Interviewer: The target is the flagellar export protein FliJ from Thiomicrospira: MSRSKRMQVIADLAEEEMATAHATLKEVTNQRDYVQVQMNDLKQYLNEYVIKLTTSGQQFMPIQLQTTQAFIEKLKTAIENQQEQLDSLEDIVKMAHEQWTEKRVRFNALQKVCQKLQRDERVALDRAEQRLMDDLAAQKFLK

The starting minibinder is: MSAKKFREEIRALFKQADETSEALIAALEKELESDDDDDDDDDEFEAILKEKGEANKEQLDKMLKLLRKQLKGSKKKK

Here is the predicted structure of the unmutated complex.
């Protein structure tokens, strides 16, 4: 296997790693977006619920106030848990993006080396062929 | 599974796959540059590629499978 073909194998491996990193980035980004939408829906529901309670003007009976506060606290806890999940996914998206960028830079560098080796080999082959043709022509005029 | 533990497991998978891939490519590049006694260089290059290349591919596939499983495990729908 020629030197340029061996370098192409290395570049192909780097390309595969870049593609895997890109697929990983897409997967975690889709999940992050899904969790973001769910959390936004929960926040909107909580806000609308609180607005309805305050704009109705109803006086709170003791048992209604206790039940409403417990429900609101449960909803706030659910939002906080979802926010922790979202923060974790944001970190993972950032890591995946950095890996994809790093693999892209590495692939581009290896591809440039591979292209240079292919060119050098083509030039060397052309020079060897020219020397052979010159030698054959010279032998034709010598003993 | 907690958000912290999920994040740490995914970070470890990324790091392990990255280390395996860098080691593979560095080994191949080093073999490519040491051309002084090259009768065995092609054999060694191909041996590294076959053994470590397949292991690297398996690690990347495992990472994707585990990632998909973890992401689906956070959903409640069947």
């Amino acid at each position: 296997m020629s030197r340029s073909k061996r370098m192409q194998v290395i570049a192909d491996l780097a390309e595969e790693e870049m593609a895997t990193a890109h697929a990983t980035l897409k997967e975690v980004t889709n999940q992050r977006d899904y969790v973001q939408v769910q959390m936004n829906d929960l926040k909107q529901y909580l806000n609308e619920y609180v607005i309805k309670l305050t704009t109705s003007g109803q006086q709170f009976m003791p048992i209604q106030l206790q039940t409403t506060q417990a429900f609101i606290e449960k909803l706030k806890t659910a939002i906080e848990n979802q926010q922790e999940q979202l923060d974790s996914l944001e970190d993972i998206v950032k890591m995946a993006h950095e890996q994809w960028t790093e693999k892209r830079v590495r692939f581009n560098a290896l591809q440039k080396v591979c292209q240079k080796l292919q060119r050098d080999e083509r030039v060397a082959l052309d020079r060897a062929e020219q020397r052979l043709m010159d030698d054959l022509a010279a032998q034709k005029f010598l003993k | 599974m907690s958000a912290k533990k999920f994040r740490e497991e995914i970070r470890a998978l990324f790091k392990q796959a990255d280390e395996t891939s860098e080691a593979l490519i560095a080994a191949l590049e080093k073999e490519l540059e040491s051309d002084d006694d090259d009768d065995d260089d092609d054999d060694e290059f191909e041996a590294i590629l076959k053994e470590k290349g397949e292991a690297n591919k398996e690690q990347l596939d495992k990472m994707l499978k585990l990632l998909r499983k973890q992401l689906k495990g956070s959903k409640k729908k069947k």

Designer: Every structure and every effect on binding here is computed, with nothing measured by experiment.

Interviewer: What does L60W, in the binder's second helix, do?

Designer: Predicted affinity is essentially unchanged. Tryptophan offers a much larger surface than leucine, but neither version has a reliable placement on FliJ, so no contacts can be assigned. The starting design remains the incumbent, the one to build on and compare against.

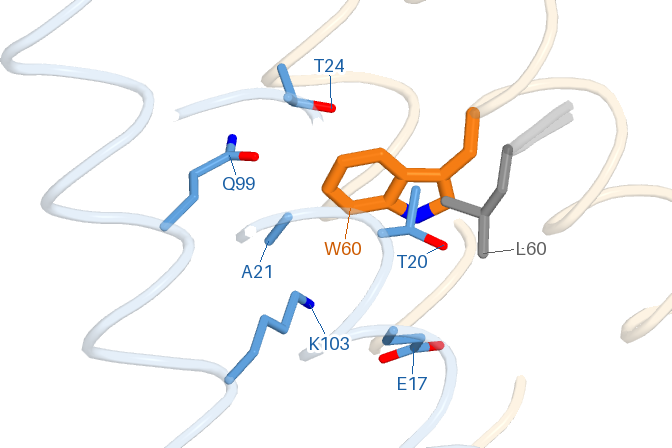
Binder L60W is shown with target T20, T24 and Q99, with the old side chain gray, the new one orange and target residues blue. The close-ups each come from a single predicted structure, whose polar contacts are dashed; only those that persist from model to model count as bonds in the text.

Interviewer: How about F14W+D41M+L64G+K75M?

Designer: This mutant is predicted to bind more weakly. It enlarges a ring in helix 1, while helix 2 loses two charges and gains a glycine. Glycine can destabilize a helix, but its effect can't be separated from the others.

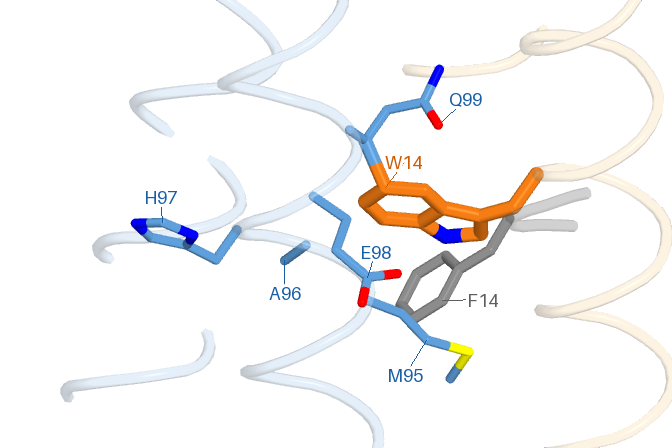
Binder F14W appears with target M95, A96 and Q99, the old binder overlaid on the new pose.

Interviewer: And D35L+D42Q+L49N+K57F?

Designer: A predicted loss. The loop and helix 2 each give up an acid, and helix 2 also trades a leucine for a polar amide and a lysine for a ring. The docking is too uncertain to explain the result.

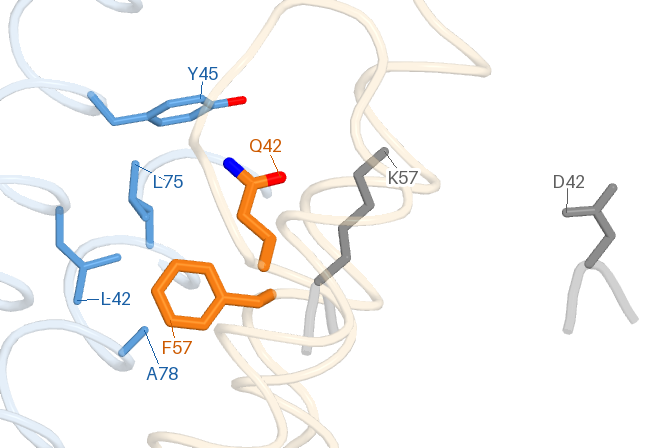
Binder K57F and D42Q appear with target L42, Y45 and L75, the old binder overlaid on the new pose.

Interviewer: What happens with S21K+F45I+L67A+K75M?

Designer: It is inferior by the score. Helix 1 gains a charge, while helix 2 loses one and has two hydrophobic side chains shrink. That might cost packing, though there is no trustworthy interface to check.

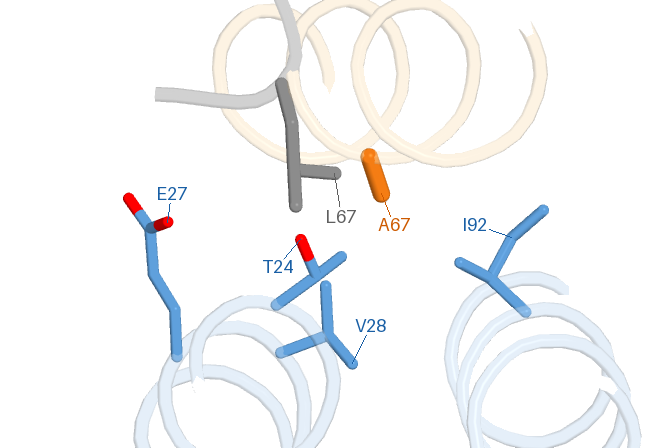
Binder L67A is shown with target T24, E27, V28 and I92.

Interviewer: What about F6M+F14S+L32Y+L67H?

Designer: Predicted affinity is lower. Three hydrophobic residues in helix 1 and one in helix 2 change, mostly to more polar ones. With the binding site unresolved, none can be singled out.

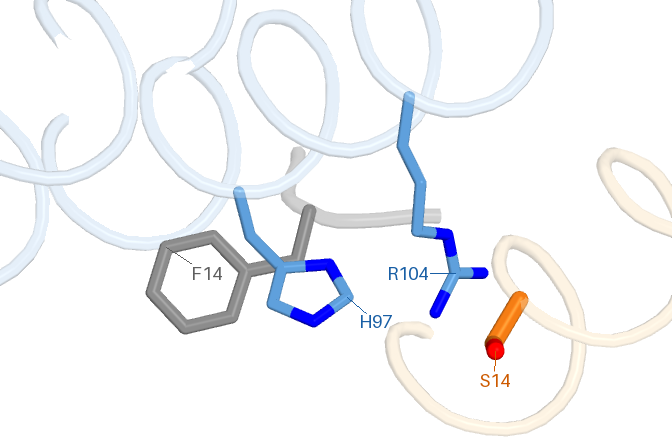
Binder F14S appears with target H97 and R104, the old binder overlaid on the new pose.

Interviewer: How does D18N fare alone?

Designer: It is predicted to bind more weakly. Asparagine keeps aspartate's shape but lacks its charge, so the acid may be useful at this helix 1 position. No dependable contacts show why.

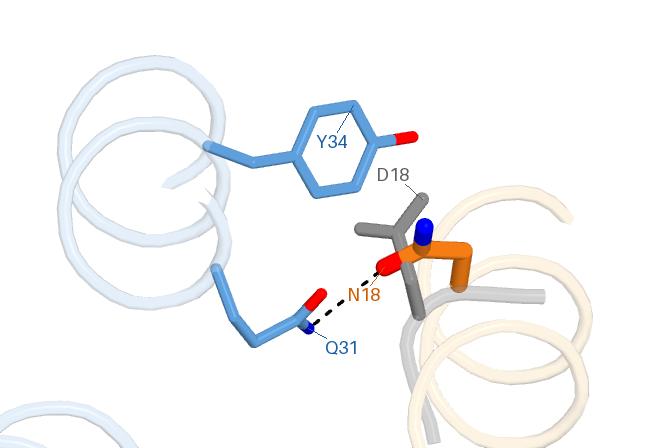
Binder D18N appears with target Q31 and Y34, the old binder overlaid on the new pose.

Interviewer: And A3E+E22A+F45L+K75R?

Designer: That gives a predicted loss. In effect, an acid moves toward the start of helix 1, while helix 2 loses a ring and swaps one basic residue for another. The placement stays doubtful and the cause unknown.

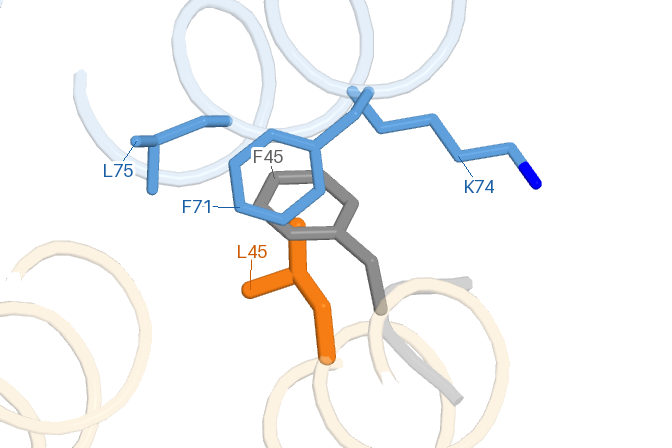
Binder F45L appears with target F71, K74 and L75, the old binder overlaid on the new pose.

Interviewer: What comes of E22Q+D35S?

Designer: The mutant is inferior by the score. Neutralizing one acid in helix 1 and another in the loop yields no convincing complex to interpret.

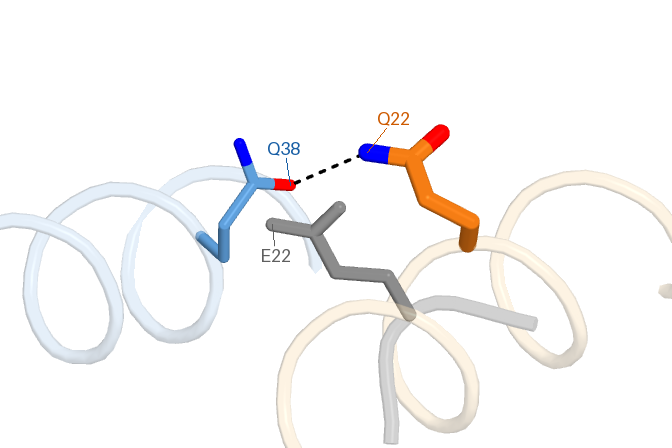
Binder E22Q appears with target Q38, the old binder overlaid on the new pose.

Interviewer: And S21H+D35W?

Designer: Predicted affinity is lower. Rings replace small polar side chains in helix 1 and the loop, but the added bulk finds no well-defined site on FliJ.

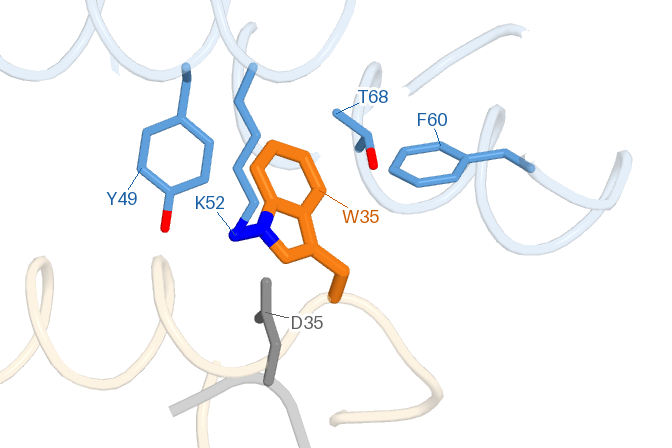
Binder D35W appears with target Y49, K52 and F60, the old binder overlaid on the new pose.

Interviewer: What does F45D+N56T+L71Y+K75M do?

Designer: It is predicted to bind more weakly, so the starting design is still the incumbent. All four substitutions lie in helix 2. Replacing phenylalanine with an acid is chemically the harshest, but the uncertain model can't assign blame.

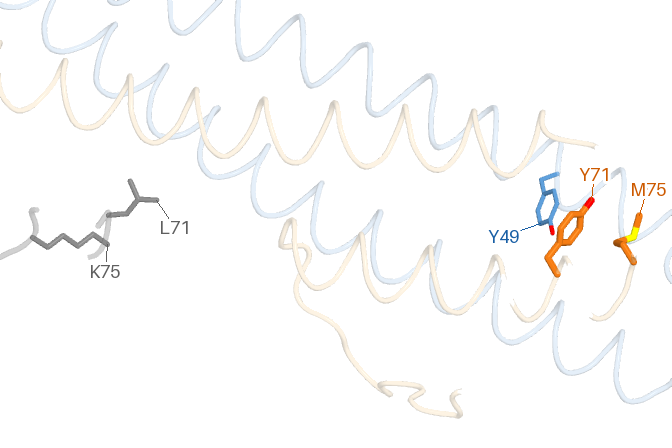
Binder L71Y and K75M appear with target Y49, the old binder overlaid on the new pose.

Interviewer: How about I25F?

Designer: It is predicted to bind far more tightly. With isoleucine at this helix 1 position, the binder has no settled orientation. The phenylalanine nestles against target I10, L13, A14, E17, R106 and L110, bridging helical stretches far apart in sequence. Its broad ring plausibly anchors the binder by covering the hydrophobic residues and the carbon stems of the charged ones. I25F is carried forward.

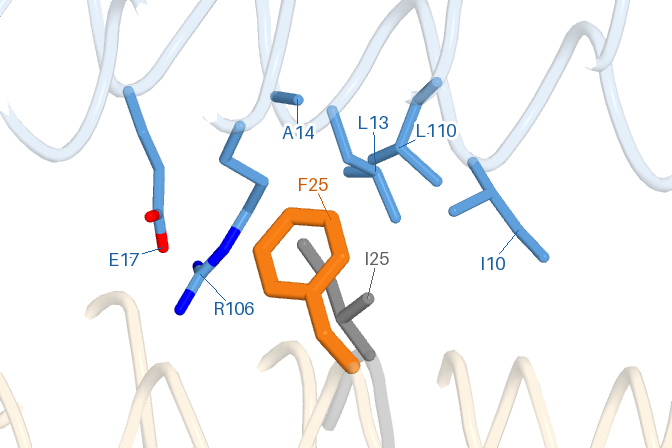
Binder I25F is shown with target I10, L13, A14, E17, R106 and L110.

Interviewer: On that background, what about R7K+S21R+L28V+S74G?

Designer: A large predicted loss. In the incumbent's first helix, R7 forms a salt bridge with target D91, S21 hydrogen-bonds to target E17 and K103, and L28 rests on target I10. In helix 2, S74 hydrogen-bonds to target Q31. The mutant no longer docks reliably at all. Arginine may be too big for the space binder S21 occupies, but any of the four could contribute.

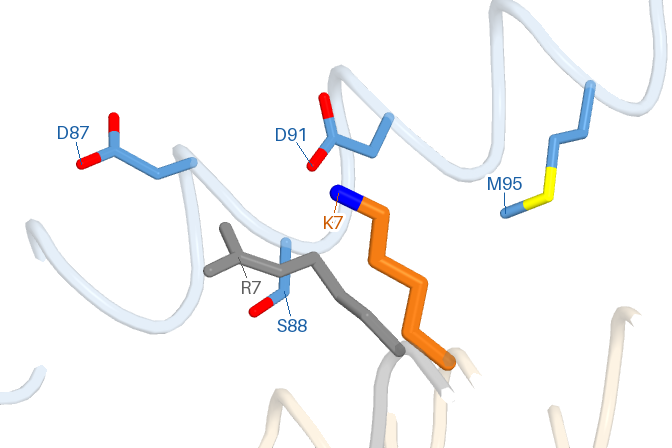
Binder R7K appears with target S88, D91 and M95, the mutant overlaid on the earlier design's pose.

Interviewer: And E31R+L32A+L64R+K75G?

Designer: Predicted affinity is much lower, and the binder sits differently. In helix 1, L32 originally lies against target R3, R6, M7 and I10, whereas alanine only grazes target Y45. Binder position 31 moves from the edge of target R6 to target F71. In helix 2, position 64 leaves target T24 for S88 and I92, and position 75 leaves target Y34 to brush K103. Losing the two leucines may undermine the original arrangement, though neither is changed alone.

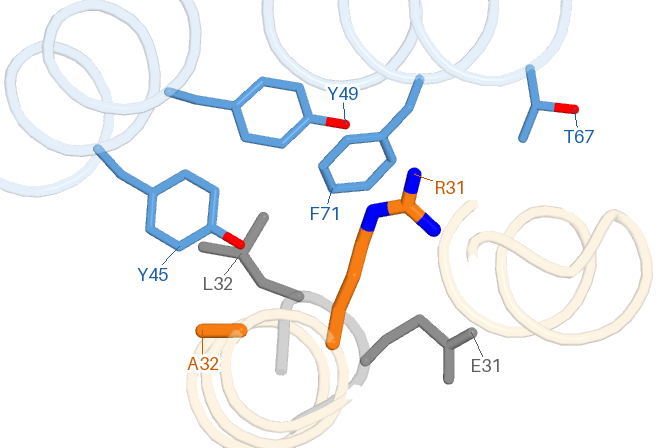
Binder L32A and E31R appear with target Y45 and F71, the old binder overlaid on the new pose.

Interviewer: What is the effect of A17F+L60A?

Designer: A predicted gain. Binder A17, in helix 1, hardly reaches target Q99, while phenylalanine spreads across target E17, T20, Q99 and K103. In helix 2, shortening L60 gives up most of its contact with target T20, perhaps making room for the ring. Elsewhere, binder D18 and the backbone of binder F14 gain hydrogen bonds to target Q99. The two substitutions share the credit, and both join the incumbent.

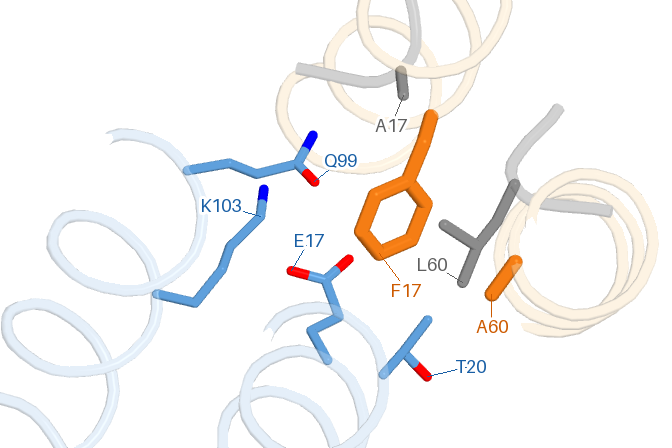
Binder A17F and L60A are shown with target E17, T20, Q99 and K103.

Interviewer: How does F17L+E22Q+D35E+R68K compare?

Designer: It is inferior by the score. Leucine at binder position 17 keeps none of the ring's steady contacts. E22Q gives up a salt bridge from helix 1 to target R106, and R68K, in helix 2, still touches target E27 but loses its salt bridge there. Loop position 35 has no lasting contact either way. Binder D18 also loses its bonds to target Q99 and K103. These conservative-looking swaps probably add up.

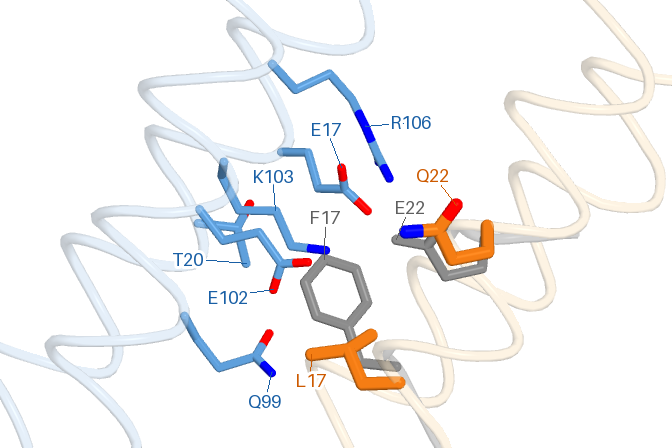
Binder F17L and E22Q are shown with target E17, T20, Q99, K103 and R106.

Interviewer: What about L71I alone?

Designer: It is about level by the score and isn't kept. This helix 2 leucine contacts target E27, V28 and Q31. Isoleucine, which branches closer to the backbone, retains target E27 and Q31, suggesting that reaching V28 from here matters little.

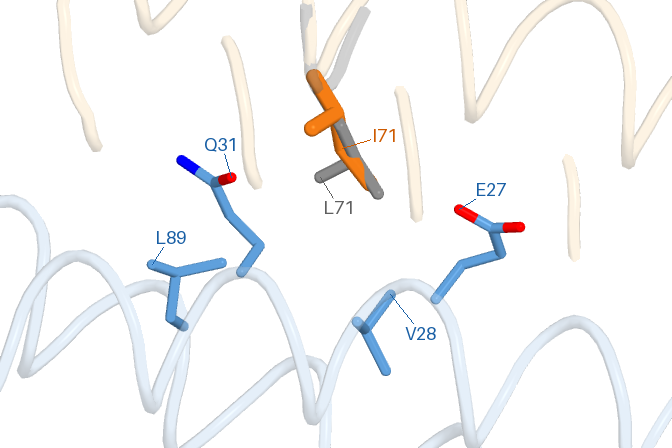
Binder L71I is shown with target E27, V28, Q31 and L89.

Interviewer: And E29L+G53R+Q70Y+L71I?

Designer: This mutant is predicted to bind more tightly, and all four substitutions are kept. Binder E29, G53 and Q70 have no consistent partner on FliJ. Now L29, in helix 1, meets target M7 and L110, a natural hydrophobic match. In helix 2, Y70 lays its ring against target Q31 and L89, while R53 just skims target V9 and L13. Binder I71 again holds target E27 and Q31.

Since L71I alone is neutral, the new leucine and tyrosine are plausible contributors, but neither is isolated. Other contacts shift too: binder F6 gains target V28, and binder F14 loses its backbone hydrogen bond to target Q99.

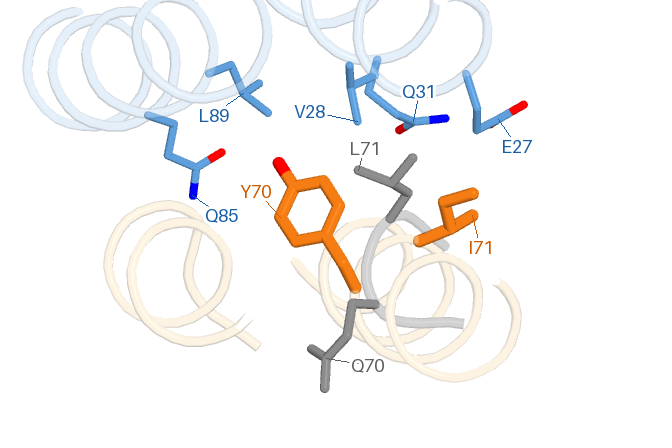
Binder L71I and Q70Y are shown with target E27, Q31 and L89.

Interviewer: What does R7M do from there?

Designer: Predicted affinity is lower. The helix 1 arginine lies along target D91 and I92 and forms a salt bridge with D91. Methionine keeps that packing and even adds target M95, but cannot pair with the acid. The charge seems worth more than the extra hydrophobic contact, although binder F6 and N56 also lose packing against target L89 and E16, respectively.

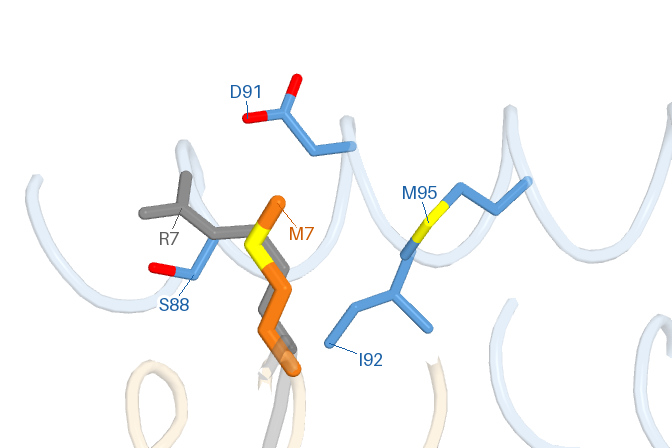
Binder R7M is shown with target D91, I92 and M95.

Interviewer: And D18N+I71L?

Designer: A predicted loss. Binder D18 hydrogen-bonds to target Q99 and forms a salt bridge with target K103, despite sitting near the like charge of target E102. Asparagine removes that repulsion but makes only a hydrogen bond to K103. Leucine at binder position 71 keeps target Q31 and loses E27. D18N is the likelier cause, since it also scores lower on the starting design and the leucine-isoleucine exchange is neutral earlier. Those backgrounds differ, so this remains an inference.

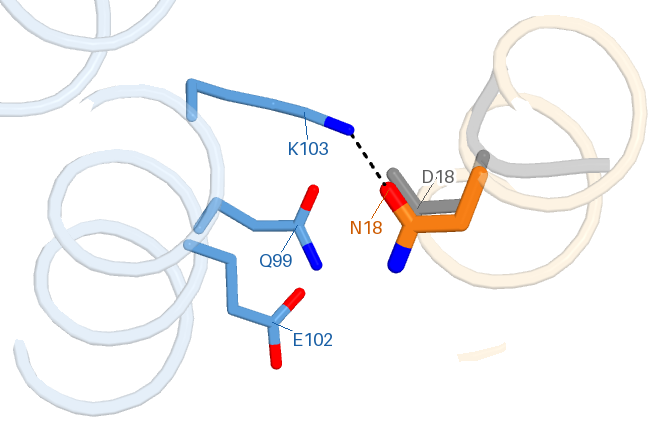
Binder D18N is shown with target Q99, E102 and K103.

Interviewer: Which design comes out best overall?

Designer: The one carrying A17F+I25F+E29L+G53R+L60A+Q70Y+L71I. It is predicted to bind far more tightly than the start, with a confidently modelled interface. Its sequence is: MSAKKFREEIRALFKQFDETSEALFAALLKELESDDDDDDDDDEFEAILKEKREANKEQADKMLKLLRKYIKGSKKKK

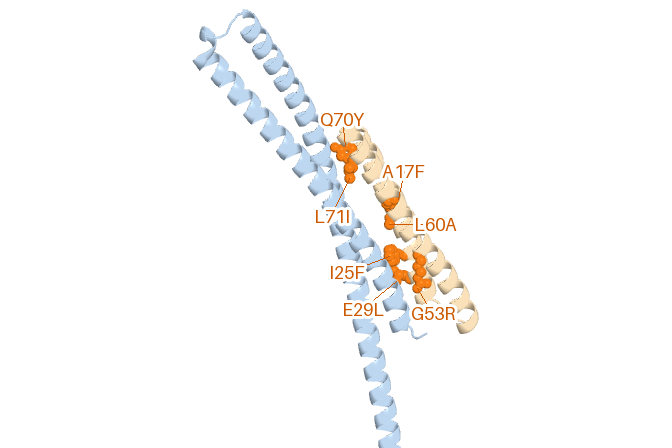
The whole final complex shows the target in pale blue and the binder in pale orange, with side chains that differ from the start as orange spheres.

Interviewer: What does this target want from a binder?

Designer: The predictions favor two helices that combine hydrophobic packing with matched charges. The clearest feature is phenylalanine at binder position 25, on the patch around target I10, L13, A14 and L110. Binder leucines 28, 29 and 32 extend that surface across target I10 and M7. Farther along the interface, binder F6, F14, Y70 and I71 cover target residues including V28, Q31, L89, I92 and M95. Phenylalanine at binder position 17 with alanine at 60 is favored as a pair, although that ring isn't among the final design's steady contacts.

Among polar residues, the predictions favor binder R7 opposite target D91, binder D18 beside target Q99 and K103, and, less certainly, binder E22 against target R106 and a small hydrogen-bonding residue at binder position 21 near target E17.

They argue against neutralizing binder R7 or D18. On weaker evidence from combined substitutions, they also discourage putting bulk at binder position 21, shrinking its leucines 28 and 32, or replacing its L64 with glycine or arginine.